# A nanobody against a CdiI immunity protein domain

The target was a CdiI immunity protein domain-containing protein from Alphaproteobacteria, and the sequence used may represent just one domain of it. The site was a largely helical surface with adjoining loops, where acidic side chains lay among small hydrophobic ones. The binder was a nanobody of 122 residues. All structures and binding effects described here were computed, and none was measured.

Target sequence: MDDLAFALTRFLSGEGTSLATANSLEVLLDAAYPEDETVQDVVVDLASYRPGGGEFLFDTPEMQRRLSRLQTYLKTKS

Starting nanobody: QVQLQESGGGSVQAGGSLKLSCAASGRSLSDYAVGWFRQAPGQDREFVATITRRGRTLYADSVKGRFTISRDNAKNTGYLQMNSLKPEDTAVYYCAAGDRAAPRFEEDVDYWGQGTQVTVSS

A model of the two together, with the target as the first chain:
Amino acid sequence: MDDLAFALTRFLSGEGTSLATANSLEVLLDAAYPEDETVQDVVVDLASYRPGGGEFLFDTPEMQRRLSRLQTYLKTKS
Amino acid sequence: QVQLQESGGGSVQAGGSLKLSCAASGRSLSDYAVGWFRQAPGQDREFVATITRRGRTLYADSVKGRFTISRDNAKNTGYLQMNSLKPEDTAVYYCAAGDRAAPRFEEDVDYWGQGTQVTVSS
């Protein structure tokens, strides 16, 4: 399992939802899909992620919803 | 390694406009995301906008629709167009650059400019 797939799976399962993991996903997604506008929107979403949430920030459940949609989208590309 | 120098700050009446520039030297700005933060007296430094290396933008809700971040990699310069300025926008504005795809928080920033004062009079 490559690093991107591993980090994404852990985030969606709730096993790895730290800010550090979100930052790693941001970097990995940006590098893997530099010209995919759908992926790049999620890269920007990850920048507004905080595990505890906050005003105008995504909490863990919201980020999981967005990453789940992204995982489905990536499967349809392959 | 990259040096950032802001310009374009000043005083303006409420409702006015200013355009800030952030000239980079030492390294190509095309390798970095570019952002703008601001700090009003007695407050923490606050996120304003970021533009990724790919040109995607993110704005603080307080400035959406009024501010536009852009970059010109050929001139090694970032920009912040500020329209419909309010007294609440009065702050020192800092150019930021980093290795992150979309730095949103102070800890994501690797390089800061010196800051430029923007004052909006009522």

Residues are numbered sequentially along each chain, without an antibody numbering scheme. Swaps were always in the nanobody, and the partners they touched belong to the target. Each mutant was built on the working design, the best one so far, and compared with it.

## CDR3 and the target's helices

The first mutant was G55L + A101P. Gly55, in CDR2, had no steady partner, while Ala101, in CDR3, lay against the target's Glu26 and Asp30 and hydrogen-bonded to Glu26 through its backbone. The mutant was predicted to bind far more tightly and became the working design.

Pro101 gave up that hydrogen bond but added packing against Val27, whereas Leu55 made no lasting contact. Elsewhere, the nanobody's Arg54 gained a salt bridge to Glu35, and its Arg56 settled against Glu37 and Val44. Proline may have stiffened the loop while covering a nonpolar patch, though the two swaps could not be credited separately.

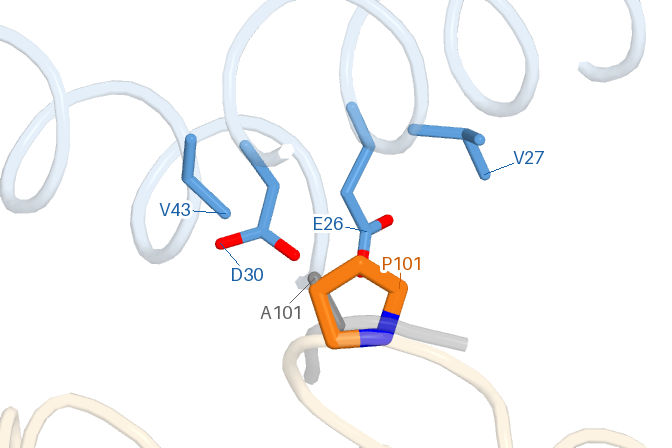
The A101P swap beside Glu26, Val27, Asp30 and Val43, with the old side chain gray, the new one orange and the target's residues blue. Throughout, dashed lines are the polar contacts of just the one model drawn; the description keeps to bonds found in a majority of the models.

Next came D99E + F105W, both in CDR3. Asp99 had no regular contact with the target, and Phe105 rested on its Arg50 and Leu57. This mutant was superior by the score, and both swaps were carried forward.

Trp105 kept the packing and added a hydrogen bond to the backbone of Ala47. Tryptophan offers a broad aromatic face together with an NH donor, which plausibly suited this pocket. Glu99 stayed out of contact, but an indirect contribution remained possible.

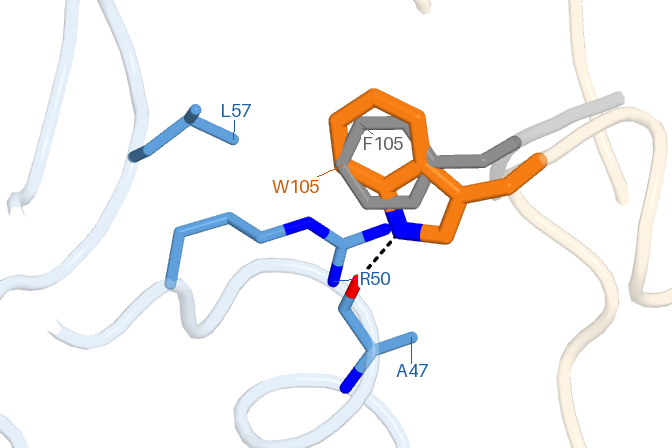
The F105W swap with the target's Ala47, Arg50 and Leu57.

## CDR2 and the rest of the binding surface

R54L + L58G altered CDR2. Arg54 had packed against the target's Pro34 and Gln40, hydrogen-bonded to the Pro34 backbone and paired with Glu35. Leu58 had covered Val44. The mutant ranked far worse, and the model could not place it on the target with confidence. Leucine cannot form a salt bridge and glycine has no side chain to pack, so either loss might have mattered.

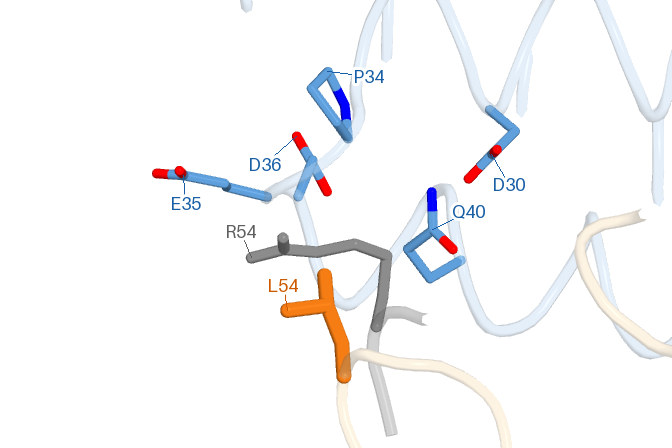
The R54L swap near the target's Asp30, Pro34, Glu35, Asp36 and Gln40.

P101A + W105R returned to CDR3. In the working design, Pro101 touched the target's Glu26, Val27, Asp30 and Val43, and Trp105 engaged Ala47, Arg50 and Leu57. The pair underperformed in silico by a wide margin.

Ala101 recovered its backbone hydrogen bond to Glu26 but left both valines. Arg105 packed on Leu19 and Arg50 and hydrogen-bonded to Asn23, at the price of putting a positive charge beside the target's Arg50. The nanobody's Arg104 picked up Ser48, but its Glu107 lost a salt bridge to Arg50 and its Arg54 came off Gln40. Repulsion and poorer nonpolar packing probably outweighed the new contacts.

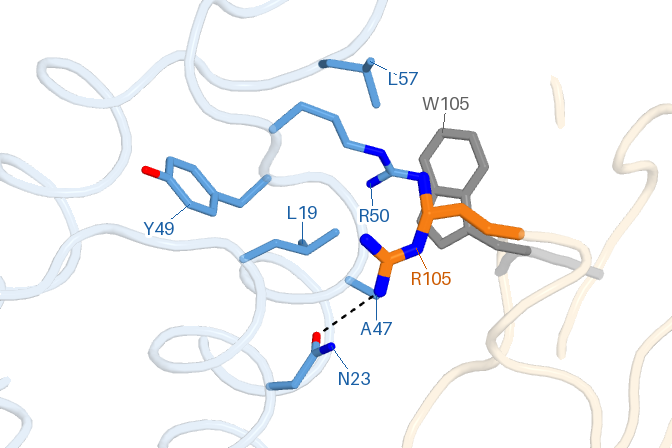
The W105R swap among the target's Leu19, Asn23, Ala47, Tyr49, Arg50 and Leu57.

R56I + P101A replaced the arginine that lay across the target's Gln40 and Val44 and formed a salt bridge with Asp41, along with the proline over Val27 and Val43. By the model, this mutant was much less likely to bind, and no reliable pose emerged. Earlier designs with Ala101 had still been placed on the target, which suggested that losing the charge and reach of Arg56 added to the damage.

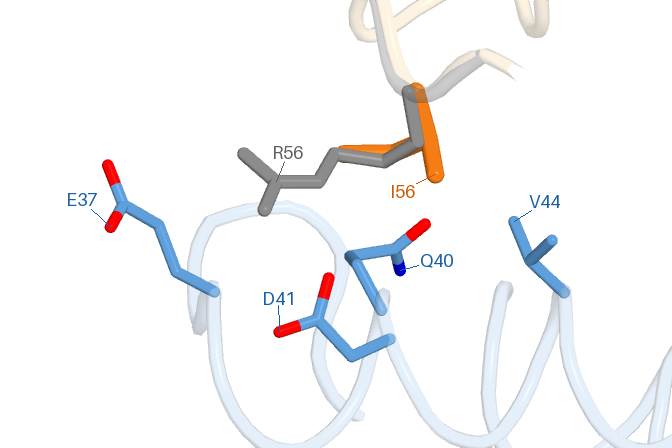
The R56I swap, laid onto the earlier design's pose, with the target's Glu37, Gln40, Asp41 and Val44.

In R53K + R54T, the outgoing residues were Arg53, paired with the target's Asp30, and Arg54, which spanned Pro34, Glu35 and Gln40. The result was far inferior by the score.

Lys53 held no steady contact despite keeping the positive charge. Thr54 only hydrogen-bonded to Gln40, and the nanobody's Pro101 slipped off Val43. Charge alone may not have been enough here, since arginine's flat guanidinium group can engage a carboxylate in ways that lysine's amine cannot.

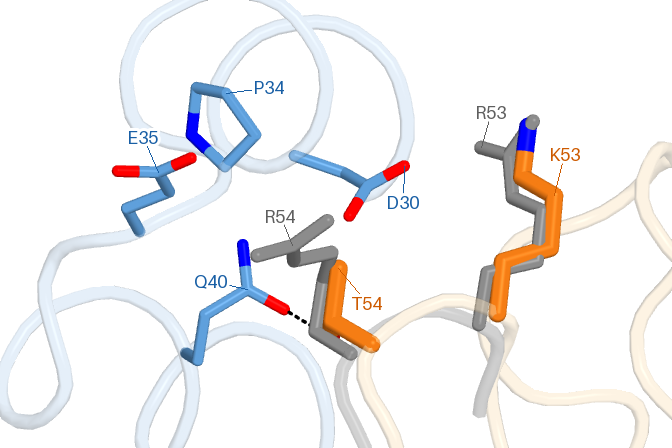
The R53K and R54T swaps with the target's Asp30, Pro34, Glu35 and Gln40.

L58P + R100Y changed both loops. Leu58 had sat on the target's Val44, while Arg100 had packed against Asn23, hydrogen-bonded to it and formed a salt bridge with Glu26. The mutant was predicted to bind much more weakly, and its position on the target was uncertain. Tyrosine could not supply the charge, and proline may have distorted the strand leaving CDR2.

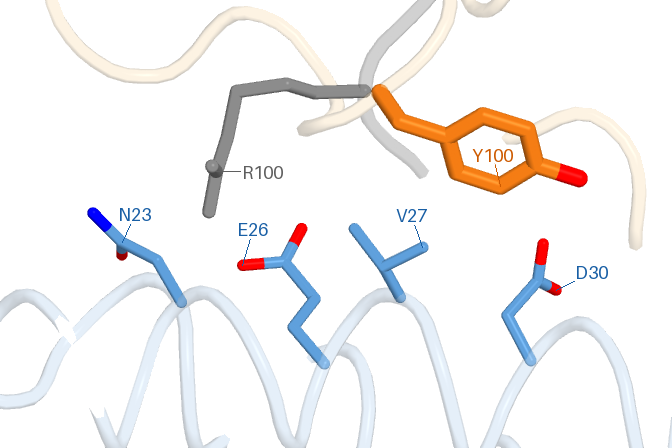
The R100Y swap, laid onto the earlier design's pose, beside the target's Asn23, Glu26, Val27 and Asp30.

## The middle of CDR3 and the Pro34 loop

P101W + W105Q exchanged the proline on the target's Glu26, Val27, Asp30 and Val43, and the tryptophan by Ala47, Arg50 and Leu57. It ranked far below the working design and gave no trustworthy complex. Tryptophan may have been too bulky for a spot that had held alanine and proline, while glutamine lacked an aromatic face for Arg50 and Leu57.

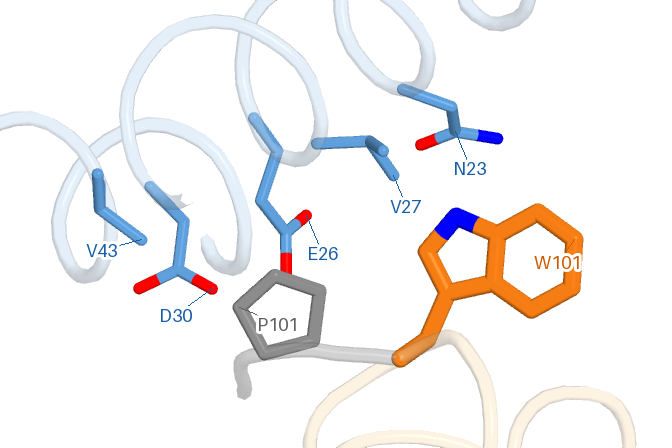
The P101W swap, laid onto the earlier design's pose, with the target's Asn23, Glu26, Val27, Asp30 and Val43.

R54S + A102R involved Arg54, with its hold on the target's Pro34, Glu35 and Gln40, and Ala102, whose backbone hydrogen-bonded to Glu26. In silico, the mutant underperformed badly, with no dependable binding arrangement. Serine was probably too short to replace Arg54, and an arginine at 102 may have crowded the interface. Preserving the net charge did not preserve the predicted binding.

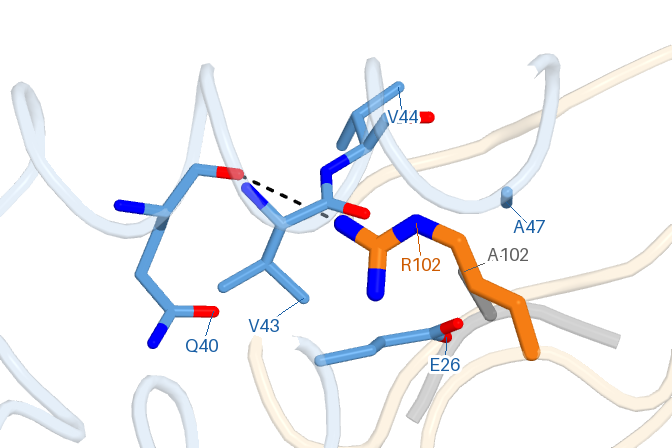
The A102R swap near the target's Glu26, Gln40, Val43, Val44 and Ala47.

R54S + P101I again replaced the arginine at the target's Pro34 loop, this time with the proline that covered Val27 and Val43. The model judged it far less likely to bind and could not settle on a pose. Besides the loss of the Glu35 partner, branched isoleucine may have fitted poorly where the compact proline ring had been.

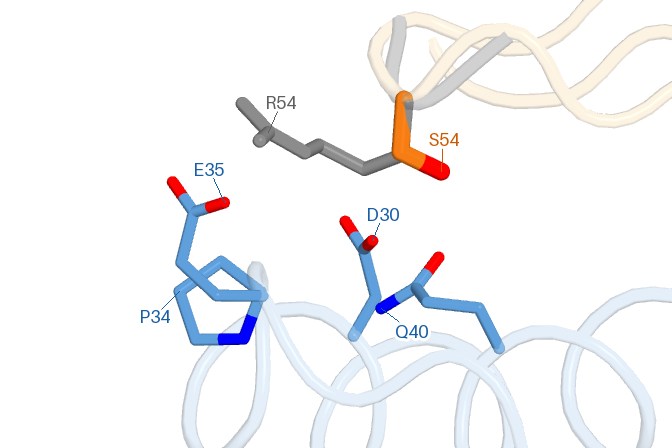
The R54S swap, laid onto the earlier design's pose, with the target's Asp30, Pro34, Glu35 and Gln40.

## Loop positions bordering the interface

L29I + P103L changed Leu29 in CDR1 and Pro103 in CDR3, neither of which touched the target consistently. The mutant outperformed the working design in silico and took its place.

Neither new side chain made a steady contact. The nanobody's Ala102 even lost its backbone hydrogen bond to Glu26, and its Arg100 lost a hydrogen bond to Asn23, though it was afterwards bonded to that residue's backbone. The contacts did not explain the gain, which may have come from a change in loop shape.

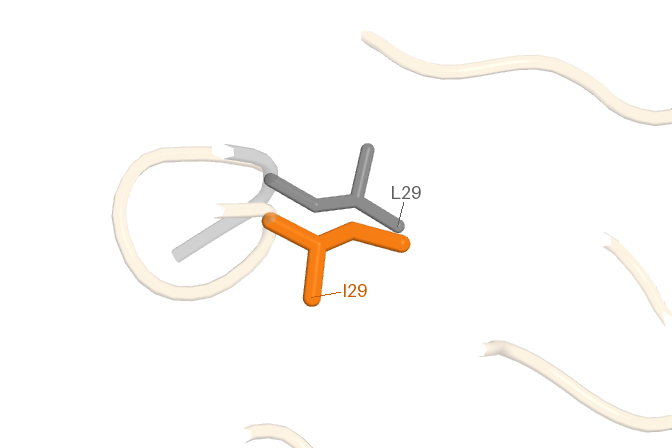
The L29I swap, with no target residue close enough to be drawn.

## Around the target's Asp41, Val44 and Asn23

R56E + T57G replaced Arg56, the partner of the target's Gln40, Asp41 and Val44, and Thr57, which only grazed Val44. Predicted binding was far weaker, and the complex could not be modelled confidently. Glutamate would have brought a negative charge toward Asp41, a likely source of repulsion, and glycine may have loosened the loop.

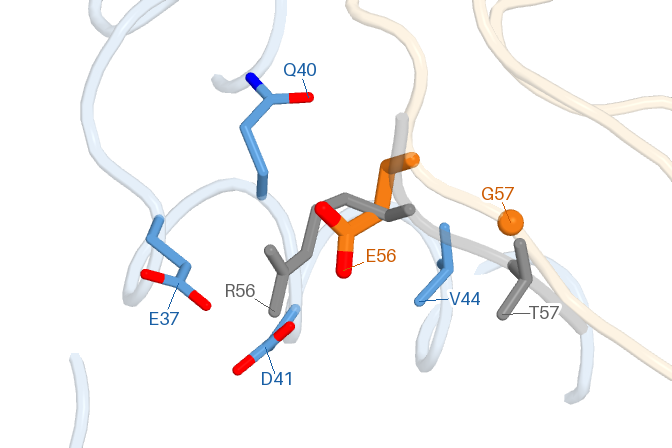
The R56E and T57G swaps with the target's Glu37, Gln40, Asp41 and Val44.

R56N + R100L took on the arginines paired with the target's Asp41 and Glu26, respectively. Arg56 had also packed on Gln40 and Val44, and Arg100 on Asn23. By the score, the mutant was greatly inferior.

Asn56 merely brushed Gln40, Asp41 and Val44. Leu100 still packed against Asn23, but without the hydrogen bond or the salt bridge. The neutral side chains apparently could not make up for the missing charge pairs.

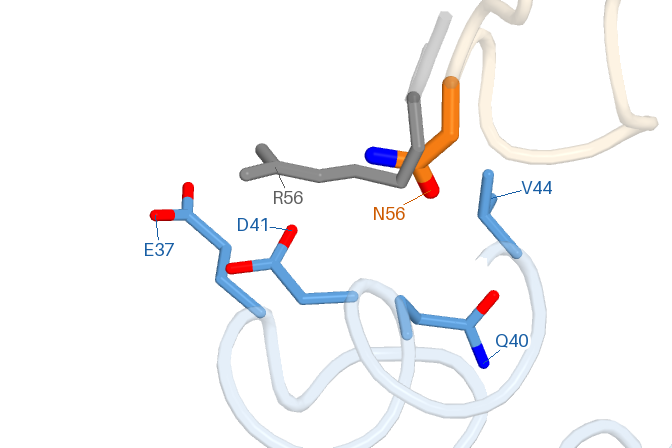
The R56N swap beside the target's Glu37, Gln40, Asp41 and Val44.

In T52I + R100F, Thr52 had been in faint contact with the target's Val44, and Arg100 had engaged Asn23 and Glu26. This mutant ranked much worse and lacked a convincing pose. Like tyrosine and leucine before it, phenylalanine left Glu26 without its positive partner, a plausible shared cause. The part played by Ile52 was unclear.

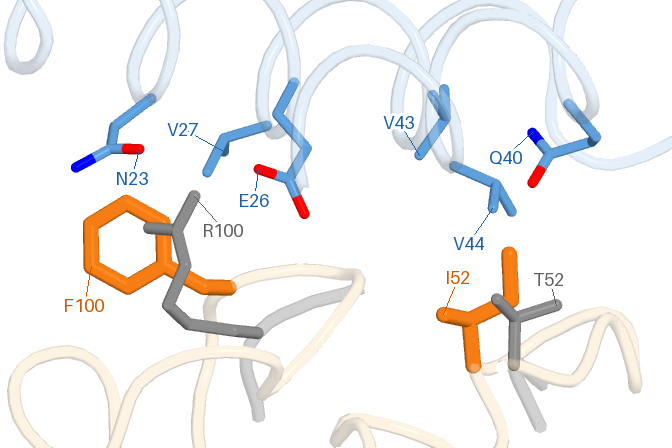
The T52I and R100F swaps with the target's Asn23, Glu26, Val27, Gln40, Val43 and Val44.

R53H + L58E swapped the residues facing the target's Asp30 and Val44, respectively. It was far less likely to bind, by the model, which found no secure placement for it. Histidine is shorter than arginine and mostly neutral, and glutamate would have set a charge against a nonpolar valine.

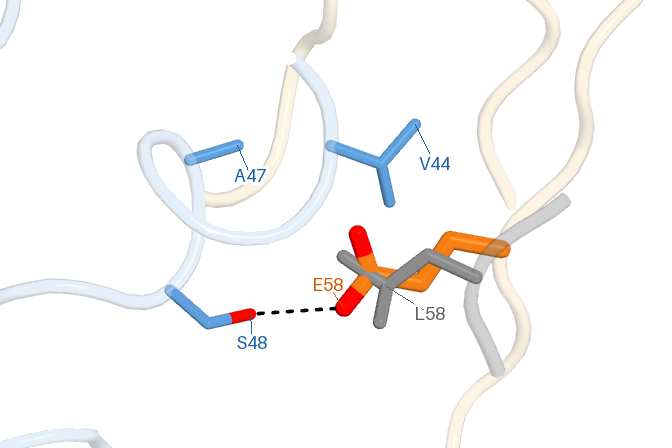
The L58E swap near the target's Val44, Ala47 and Ser48.

R53V + L58F changed the same partners of Asp30 and Val44. The mutant was predicted to bind far more weakly, again without a well-defined pose. Valine could not form the salt bridge. Phenylalanine was hydrophobic but perhaps the wrong shape, although the swap at 53 could have accounted for the whole drop.

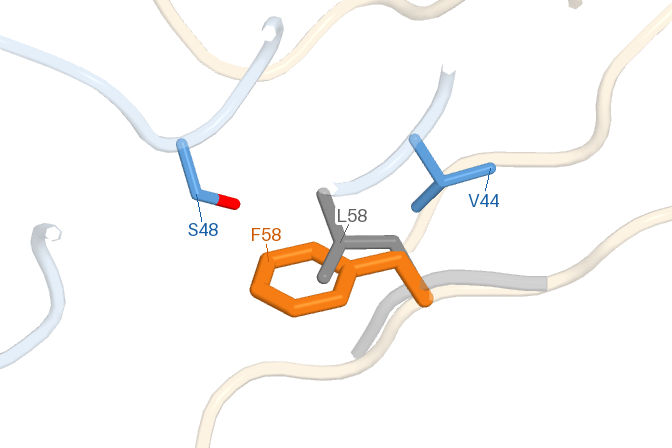
The L58F swap with the target's Val44 and Ser48.

## The whole interface

The best design carried L29I + G55L + D99E + A101P + P103L + F105W. It ranked far better than the starting nanobody, and its interface was predicted with confidence.

Final nanobody: QVQLQESGGGSVQAGGSLKLSCAASGRSISDYAVGWFRQAPGQDREFVATITRRLRTLYADSVKGRFTISRDNAKNTGYLQMNSLKPEDTAVYYCAAGERPALRWEEDVDYWGQGTQVTVSS

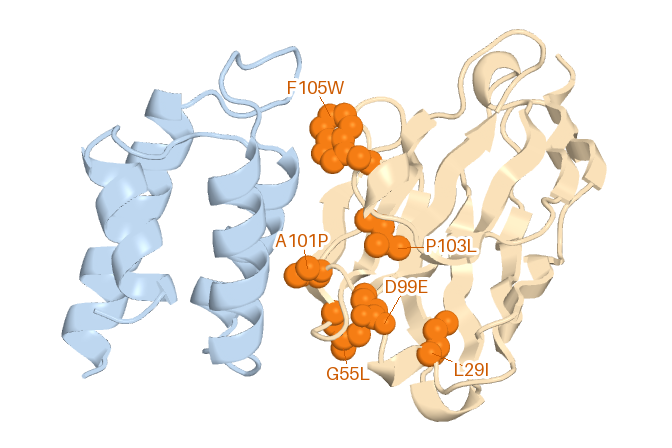
The final complex, with the target pale blue, the nanobody pale orange and the side chains that differ from the start as orange spheres.

Because swaps always came in pairs, the preferences at single positions were inferences. The predictions favored arginines facing the target's acidic residues: Arg53 for Asp30, Arg54 for Glu35, Arg56 for Asp41 and Arg100 for Glu26. Every mutant that replaced one ranked far worse, including the one with lysine at 53.

Between these charges, the model favored closely fitting nonpolar side chains: leucine at 58 on the target's Val44, a compact proline at 101 over Val27 and Val43, and tryptophan at 105 against Arg50 and Leu57, hydrogen-bonded to the Ala47 backbone. The nanobody's Glu107 paired with Arg50, its Arg104 rested on Ala47, and its framework Asp61 touched Phe56, though none of these was varied.

The predictions argued against a negative charge near the target's Asp41 or Val44, a positive charge beside its Arg50, bulky side chains at nanobody positions 101 and 102, and giving up the leucine at 58.